# Shaping a minibinder against a YdhG-like domain

The target is a YdhG-like domain-containing protein from Bacteroidota: MKTETEKVNEFMQKFNHPLQEEMDAVREIIMKANASIGEHIKWGMPSFFYKNDMATFAPKAKKYVQIVFHKGVLLDDGSGLLEGDHPERRDAKFHNMEDVKAKQSNLGKVVNNWVKIMNQ

The starting binder has 66 residues: SEEEEIEELQRRGAGEDIDLTETEKKIFKIYFRNLVRYRRRKGLPPVSRKVLKAYFVRFFRGLFPQ

Predicted starting complex, target first:
């Protein structure tokens, strides 16, 4: 029986996004930011959670990697990583590997903020 | 949009009385600070704490069961 991480590995090997290397890097940053973060396939895409759903890769954009933080309004610390004005959700976008590296620290902070909030 | 939802709640929310749990109060504090900062950054009109509390309950109560 495959683990959830094995299912995500298989998905990432097949997905072949134009920026797949960046997508792989974003996944790695999220999973390494806090050991409590889990991953699985949900809504047909890799999704990350702790107690509740945190973030899911969006499938449609080809010019950047997009990840949706479902309750991103709670996570927005003013750094500019999280974009949008939806009632709940915010987006993070990564245009190339340089962009992933530049945003790595703030992405890790957002992930740890989620864990902190869920432990309240 | 967030602005549309806030305007709707302002119109509907006159006289609303909402009690938050201790956990909800902690999370609402974070939410309120982030949203006020975001709205100020975008030049949006200020919104009362009462209206933002109603908005918070509408969209976030399910994360933190009573």
């Amino acid at each position: 029986m495959k683990t959830e991480t094995e299912k995500v590995n298989e998905f990432m090997q097949k997905f072949n996004h134009p920026l797949q290397e960046e997508m792989d890097a974003v996944r790695e940053i999220i999973m390494k930011a806090n050991a409590s973060i889990g991953e699985h396939i949900k809504w047909g895409m890799p999704s990350f959670f702790y107690k509740n759903d945190m973030a899911t890769f969006a499938p449609k954009a080809k010019k950047y990697v997009q990840i949706v933080f479902h309750k991103g309004v709670l996570l927005d610390d003013g750094s500019g990583l999280l974009e949008g004005d939806h009632p709940e959700r915010r987006d993070a976008k990564f245009h190339n590997m340089e962009d992933v590296k530049a945003k790595q620290s703030n992405l890790g902070k957002v992930v740890n903020n989620w864990v902190k909030i869920m432990n309240q | 949009s967030e602005e549309e939802e806030i305007e709707e709640l302002q119109r509907r929310g006159a006289g609303e009385d909402i009690d938050l749990t201790e956990t909800e109060k902690k999370i609402f504090k974070i939410y309120f600070r982030n949203l006020v900062r975001y709205r100020r950054r975008k030049g949006l009109p200020p919104v009362s704490r009462k209206v933002l509390k109603a908005y918070f309950v509408r969209f976030f109560r399910g994360l933190f069961p009573q």

The site centres on target residues Lys71 to Arg90, mostly loop, with Asn52 and the end of the chain alongside. All structures and outcomes here are computed from models of the interface, not measured. Each design applies swaps to the template, the best binder so far. The first template is the starting sequence, which has no reliable pose on the target.

## The binder's second and third helices

With p.Arg37Ala and p.Phe60Val, the binder is predicted to be looser than the template. Both swaps shorten side chains, but neither sequence docks convincingly, so contacts cannot explain the difference.

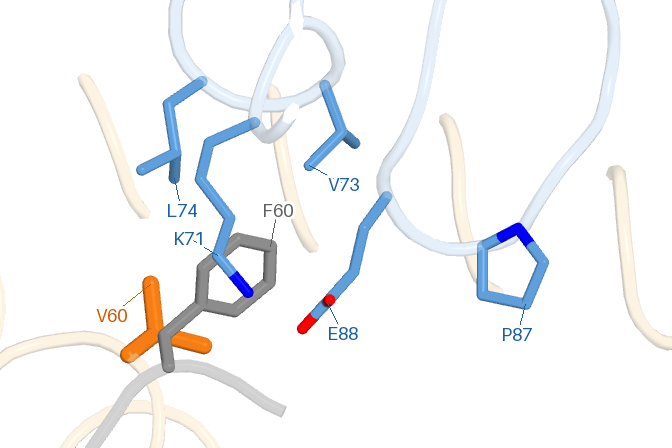
The p.Phe60Val swap near target Val73, Leu74 and Glu88, with the old side chain gray, the new one orange and target residues blue. In every panel, a dashed line is a polar contact in that particular model; a bond that most other predictions lack is treated as absent in the text.

In the p.Lys26Arg variant, the modelled interaction is about unchanged. The swap conserves a positive charge in helix 2, and the pose remains uncertain.

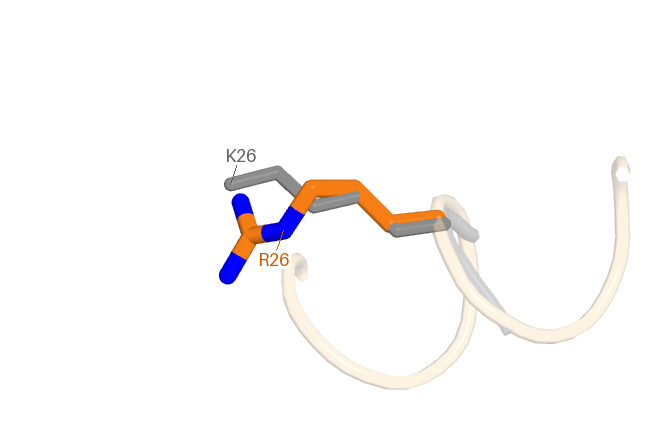
The p.Lys26Arg swap, old binder overlaid on the new pose, with no target residue near enough to draw.

What p.Lys26Thr, p.Tyr38His and p.Gly62Lys together do to predicted binding is strengthen it greatly. A credible pose appears, with binder His38 hydrogen bonding to target Asp77 and Thr26 grazing target Gln120. Lys62 makes no lasting contact. This design becomes the template.

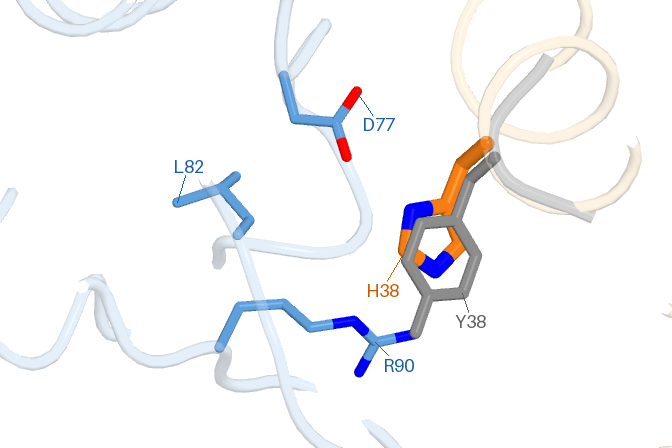
The p.Tyr38His swap near target Asp77, Leu82 and Arg90, old binder overlaid on the new pose.

The reversal p.His38Tyr gives a binder expected to be far looser. The bond to target Asp77 disappears along with any dependable pose, so histidine appears important in this sequence background.

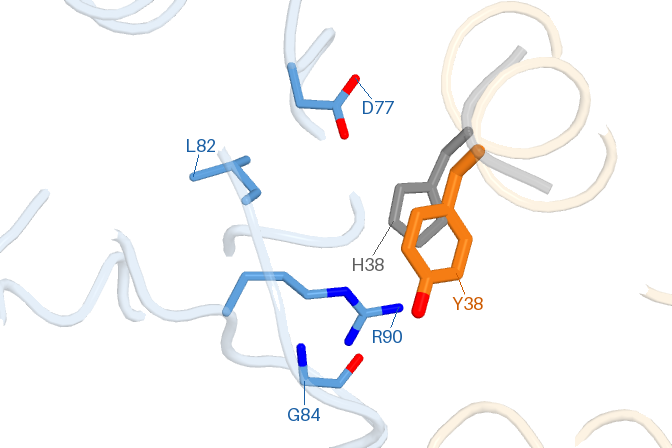
The p.His38Tyr variant on the earlier pose, near target Asp77, Leu82 and Arg90.

In the design with p.Arg41Glu and p.Leu63Thr, the computed interaction weakens. Binder position 41 loses its packing on target Ser79, while position 63 trades target Lys71 for packing and a backbone hydrogen bond at Asn52. Binder Ile27, Ile30 and Phe64 gain contact with target Leu74, without compensating. Glutamate may be unwelcome beside the acidic loop, though either swap could be responsible.

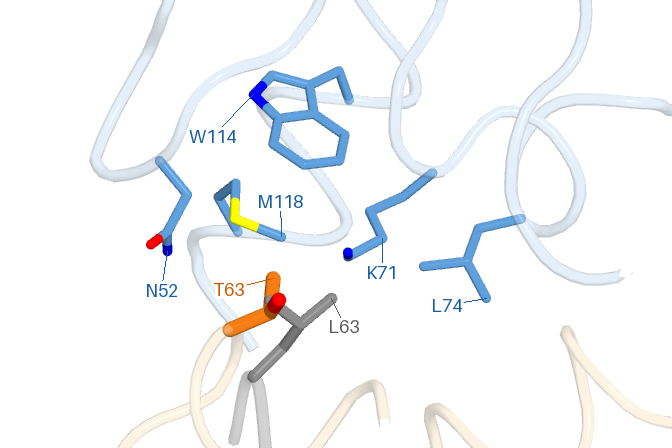
The p.Leu63Thr swap near target Asn52, Lys71 and Leu74.

## Around target Gln120 and Arg90

The predicted effect of p.Gln10Glu with p.Thr26Arg is stronger binding. Binder Arg26 hydrogen bonds to target Gln120, which threonine only brushed, while position 10 has no steady contact before or after. Binder Asn34 and Arg41 gain packing on the target loop, although Ile30 leaves target Ile117 and Asn34 loses its bond to the Leu74 backbone. Arginine's reach is a plausible cause, but it is not isolated. Both swaps enter the template.

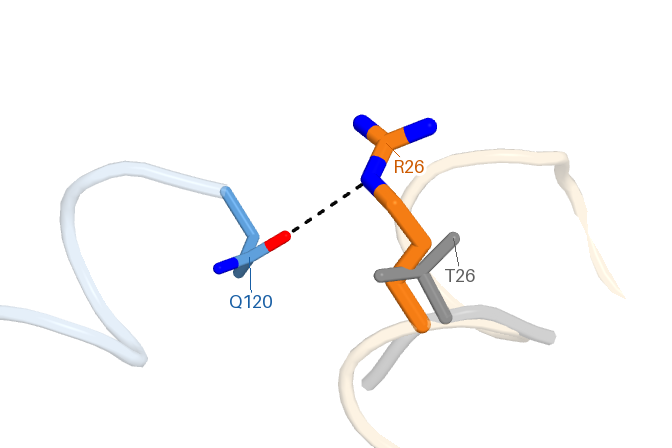
The p.Thr26Arg swap beside target Gln120.

On this template, p.His38Tyr yields a binder predicted to be tighter. Histidine by now only skims target Asp76 and Gly78, whereas the larger tyrosine packs on Asp76 and Arg90 and hydrogen bonds to the Gly84 backbone. Binder Ile30 and Asn34 recover their lost contacts and Leu35 meets target Val73, while some contacts with Asp77 and Ile117 go.

Tyr38 is carried forward. The same swap fared badly before positions 10 and 26 changed, so its value depends on the surrounding sequence.

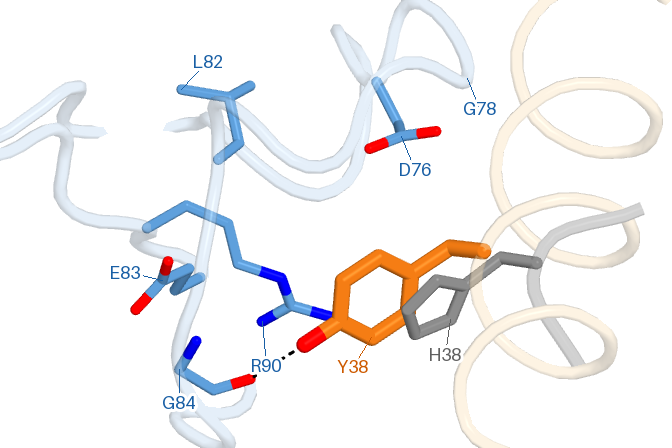
The p.His38Tyr swap near target Asp76, Gly84 and Arg90.

In the variant combining p.Glu2Asp, p.Tyr31Arg and p.Leu35Ile, the modelled interaction is much weaker, with no trustworthy pose. In the template, Glu2 forms a salt bridge with target Arg90 and a backbone bond with Asp85, while Tyr31 and Leu35 cover target Leu74 and Val73. A shorter acid, a charge against a nonpolar patch and altered branching could each contribute.

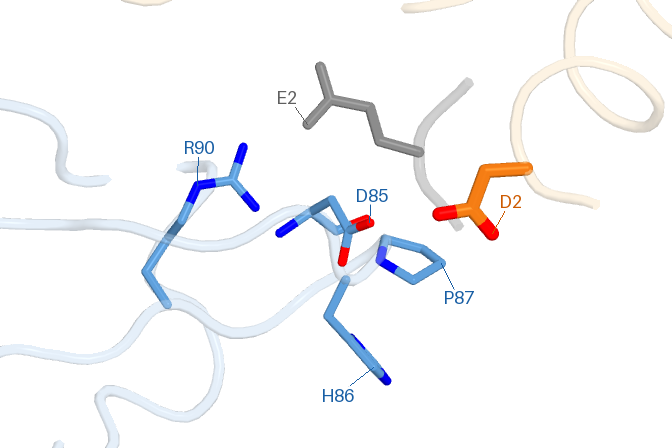
The p.Glu2Asp variant on the earlier pose, near target Asp85, Pro87 and Arg90.

## The acidic loop and neighbouring nonpolar surface

What p.Arg37Tyr does to computed binding is weaken it sharply. Binder Arg37 makes a salt bridge with target Asp76, bonds to its backbone and packs on Asp77 and Gly78. Tyrosine holds none of these contacts. The pose shifts, and despite fresh packing elsewhere, binder Glu2 and Glu5 lose target Asp85, Arg90 and Pro87. The arginine probably helps position the whole binder.

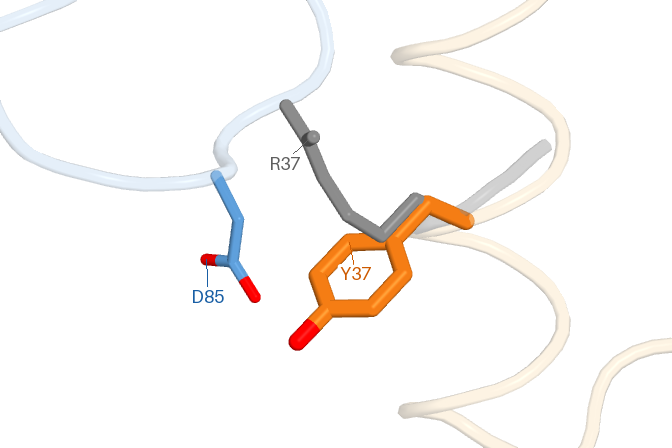
The p.Arg37Tyr swap with target Asp85, old binder overlaid on the new pose.

With p.Leu35Phe, p.Arg37Ala and p.Phe60Val, the binder is expected to be far looser. Position 35 moves from target Val73 to Pro87, and Ala37 gives up the acidic loop. Val60 retains none of phenylalanine's packing on target Lys71, Val73, Leu74 and Glu88, presumably being too small. Again the pose shifts and the helix 1 contacts go, with no single swap clearly to blame.

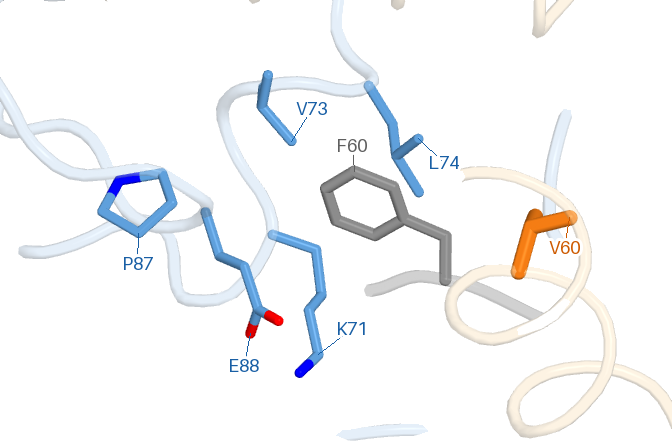
The p.Phe60Val swap near target Lys71, Val73, Leu74 and Glu88.

In the design carrying p.Ile27Leu, p.Arg41Glu and p.Phe59Asn, the predicted interaction weakens greatly and docking becomes uncertain. Template Arg41 pairs with target Asp76 and bonds to the Gly78 backbone, so glutamate may introduce repulsion. Losing the Phe59 ring on target Pro87 and Glu88, or reshaping Ile27 against target Gln120, may also matter.

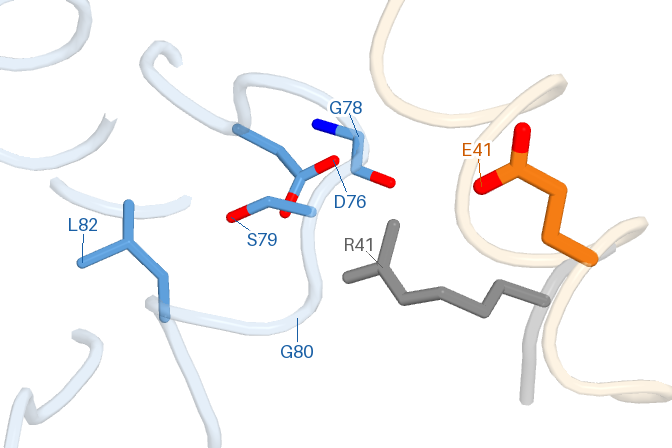
The p.Arg41Glu variant on the earlier pose, near target Asp76, Gly78 and Gly80.

The modelled effect of p.Leu63Arg is much weaker binding, without a settled pose. Binder Leu63 packs on target Asn52 and Lys71. Arginine is longer and would bring positive charge beside that lysine, so crowding or repulsion is plausible.

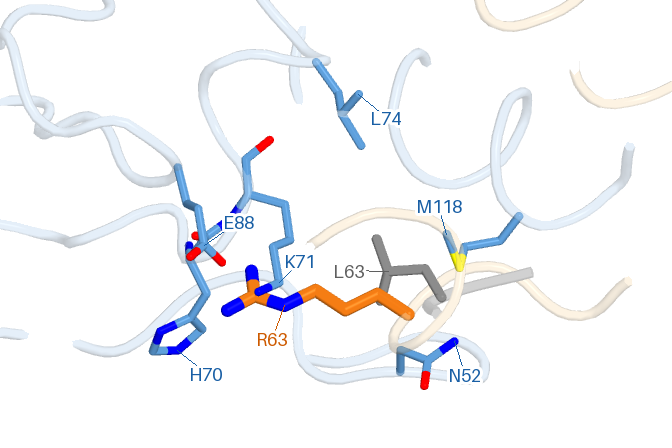
The p.Leu63Arg variant on the earlier pose, near target Asn52 and Lys71.

Together, p.Tyr38Phe, p.Arg41Ala and p.Phe64Asp give a binder predicted to be far looser, again with no reliable placement. They remove a hydroxyl suited to bonding with target Gly84, a charge paired with Asp76 and a ring resting on Ile117 and Met118. Their separate costs are unknown.

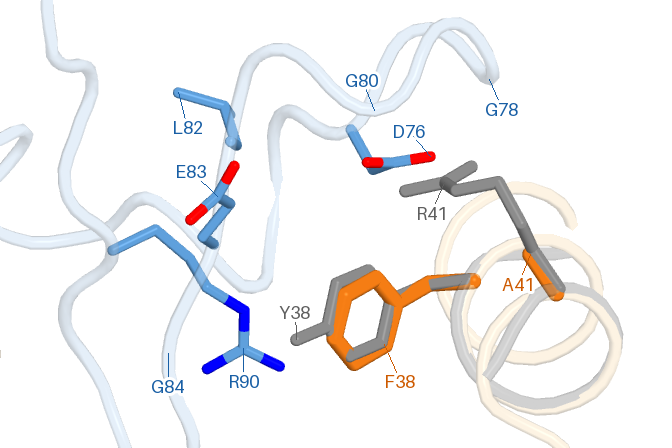
The p.Tyr38Phe and p.Arg41Ala swaps on the earlier pose, near target Asp76, Gly78 and Gly84.

## The edges of the site

In the p.Ile27Met variant, the computed interaction is greatly weakened. Binder Ile27 packs on target Gln120, whereas methionine lies against Leu74 and Ile117 in a different pose. Although these are chemically suitable partners, the longer, flexible side chain may favor a poorer overall arrangement.

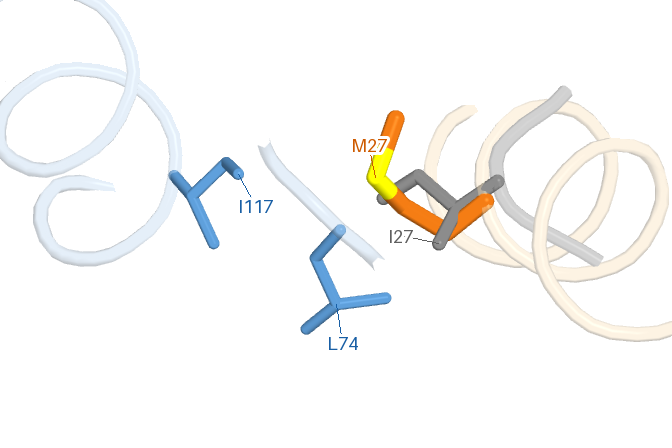
The p.Ile27Met swap near target Leu74 and Ile117, old binder overlaid on the new pose.

What p.Glu5Asp and p.Arg26Glu do to predicted binding is reduce it steeply, leaving the pose unresolved. Aspartate may fall short of target Pro87, where binder Glu5 packs. Glutamate lacks the reach and hydrogen bond donors that Arg26 offers target Gln120. Either loss could matter.

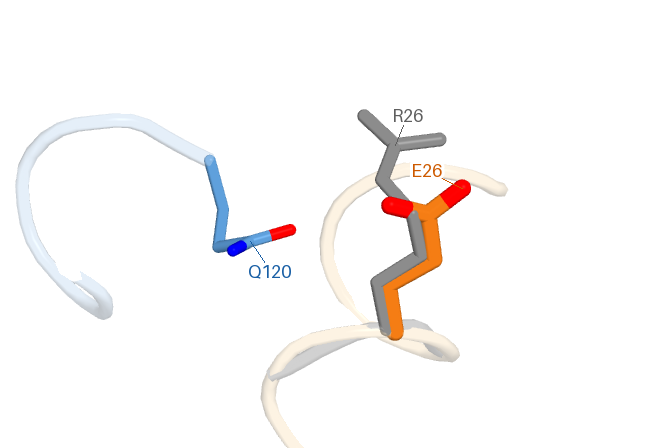
The p.Arg26Glu variant on the earlier pose, beside target Gln120.

With p.Tyr38Gln, the binder is expected to be far looser. Glutamine hydrogen bonds to target Arg90 and the Asp85 backbone, but gives up tyrosine's packing on Asp76 and Arg90 and its bond to Gly84. Binder Arg37 also loses its bonds to Asp76, and Leu35 leaves target Val73. The ring seems to support neighbouring contacts in a way that these new hydrogen bonds cannot.

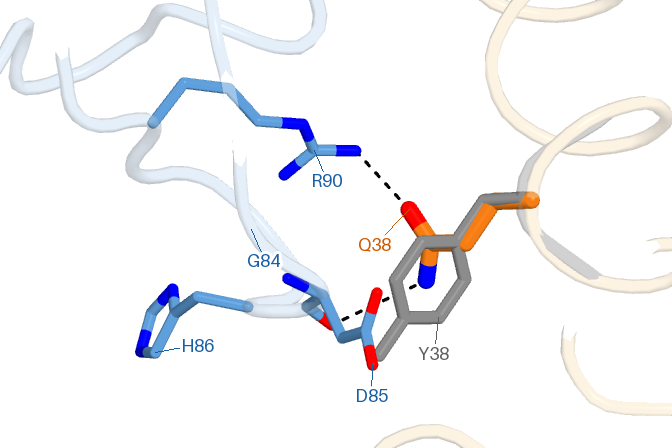
The p.Tyr38Gln swap near target Gly84, Asp85 and Arg90, old binder overlaid on the new pose.

## The interface as a whole

The best design is the template in which tyrosine returned to position 38: SEEEEIEELERRGAGEDIDLTETEKRIFKIYFRNLVRYRRRKGLPPVSRKVLKAYFVRFFRKLFPQ

It docks confidently and is predicted to bind far better than the start, differing only by p.Gln10Glu, p.Lys26Arg and p.Gly62Lys. Arg26 alone made little difference, and the other two showed no steady contact when introduced, so direct contacts explain only part of the gain.

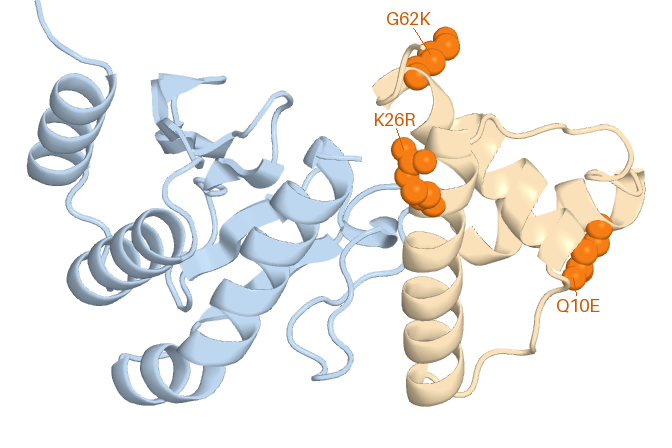
The final complex, target pale blue and binder pale orange, with side chains that differ from the start as orange spheres.

The predictions favor long, positive side chains at binder positions 37 and 41, facing the target's Asp76 loop, and an arginine at 26 reaching Gln120. With these and the other final residues in place, position 38 prefers tyrosine, spanning target Asp76, Gly84 and Arg90.

The models also favor keeping binder Ile27 against Gln120 and Leu63 against Asn52 and Lys71. Other support comes only from grouped swaps: binder Tyr31, Leu35 and Phe60 over target Val73 and Leu74, Phe59 and Glu5 on Pro87, Phe64 on Ile117 and Met118, and Glu2 paired with Arg90.

The predictions argue against acids facing the acidic loop, arginine beside target Lys71, methionine at binder position 27, and small or charged replacements for the packed aromatic rings.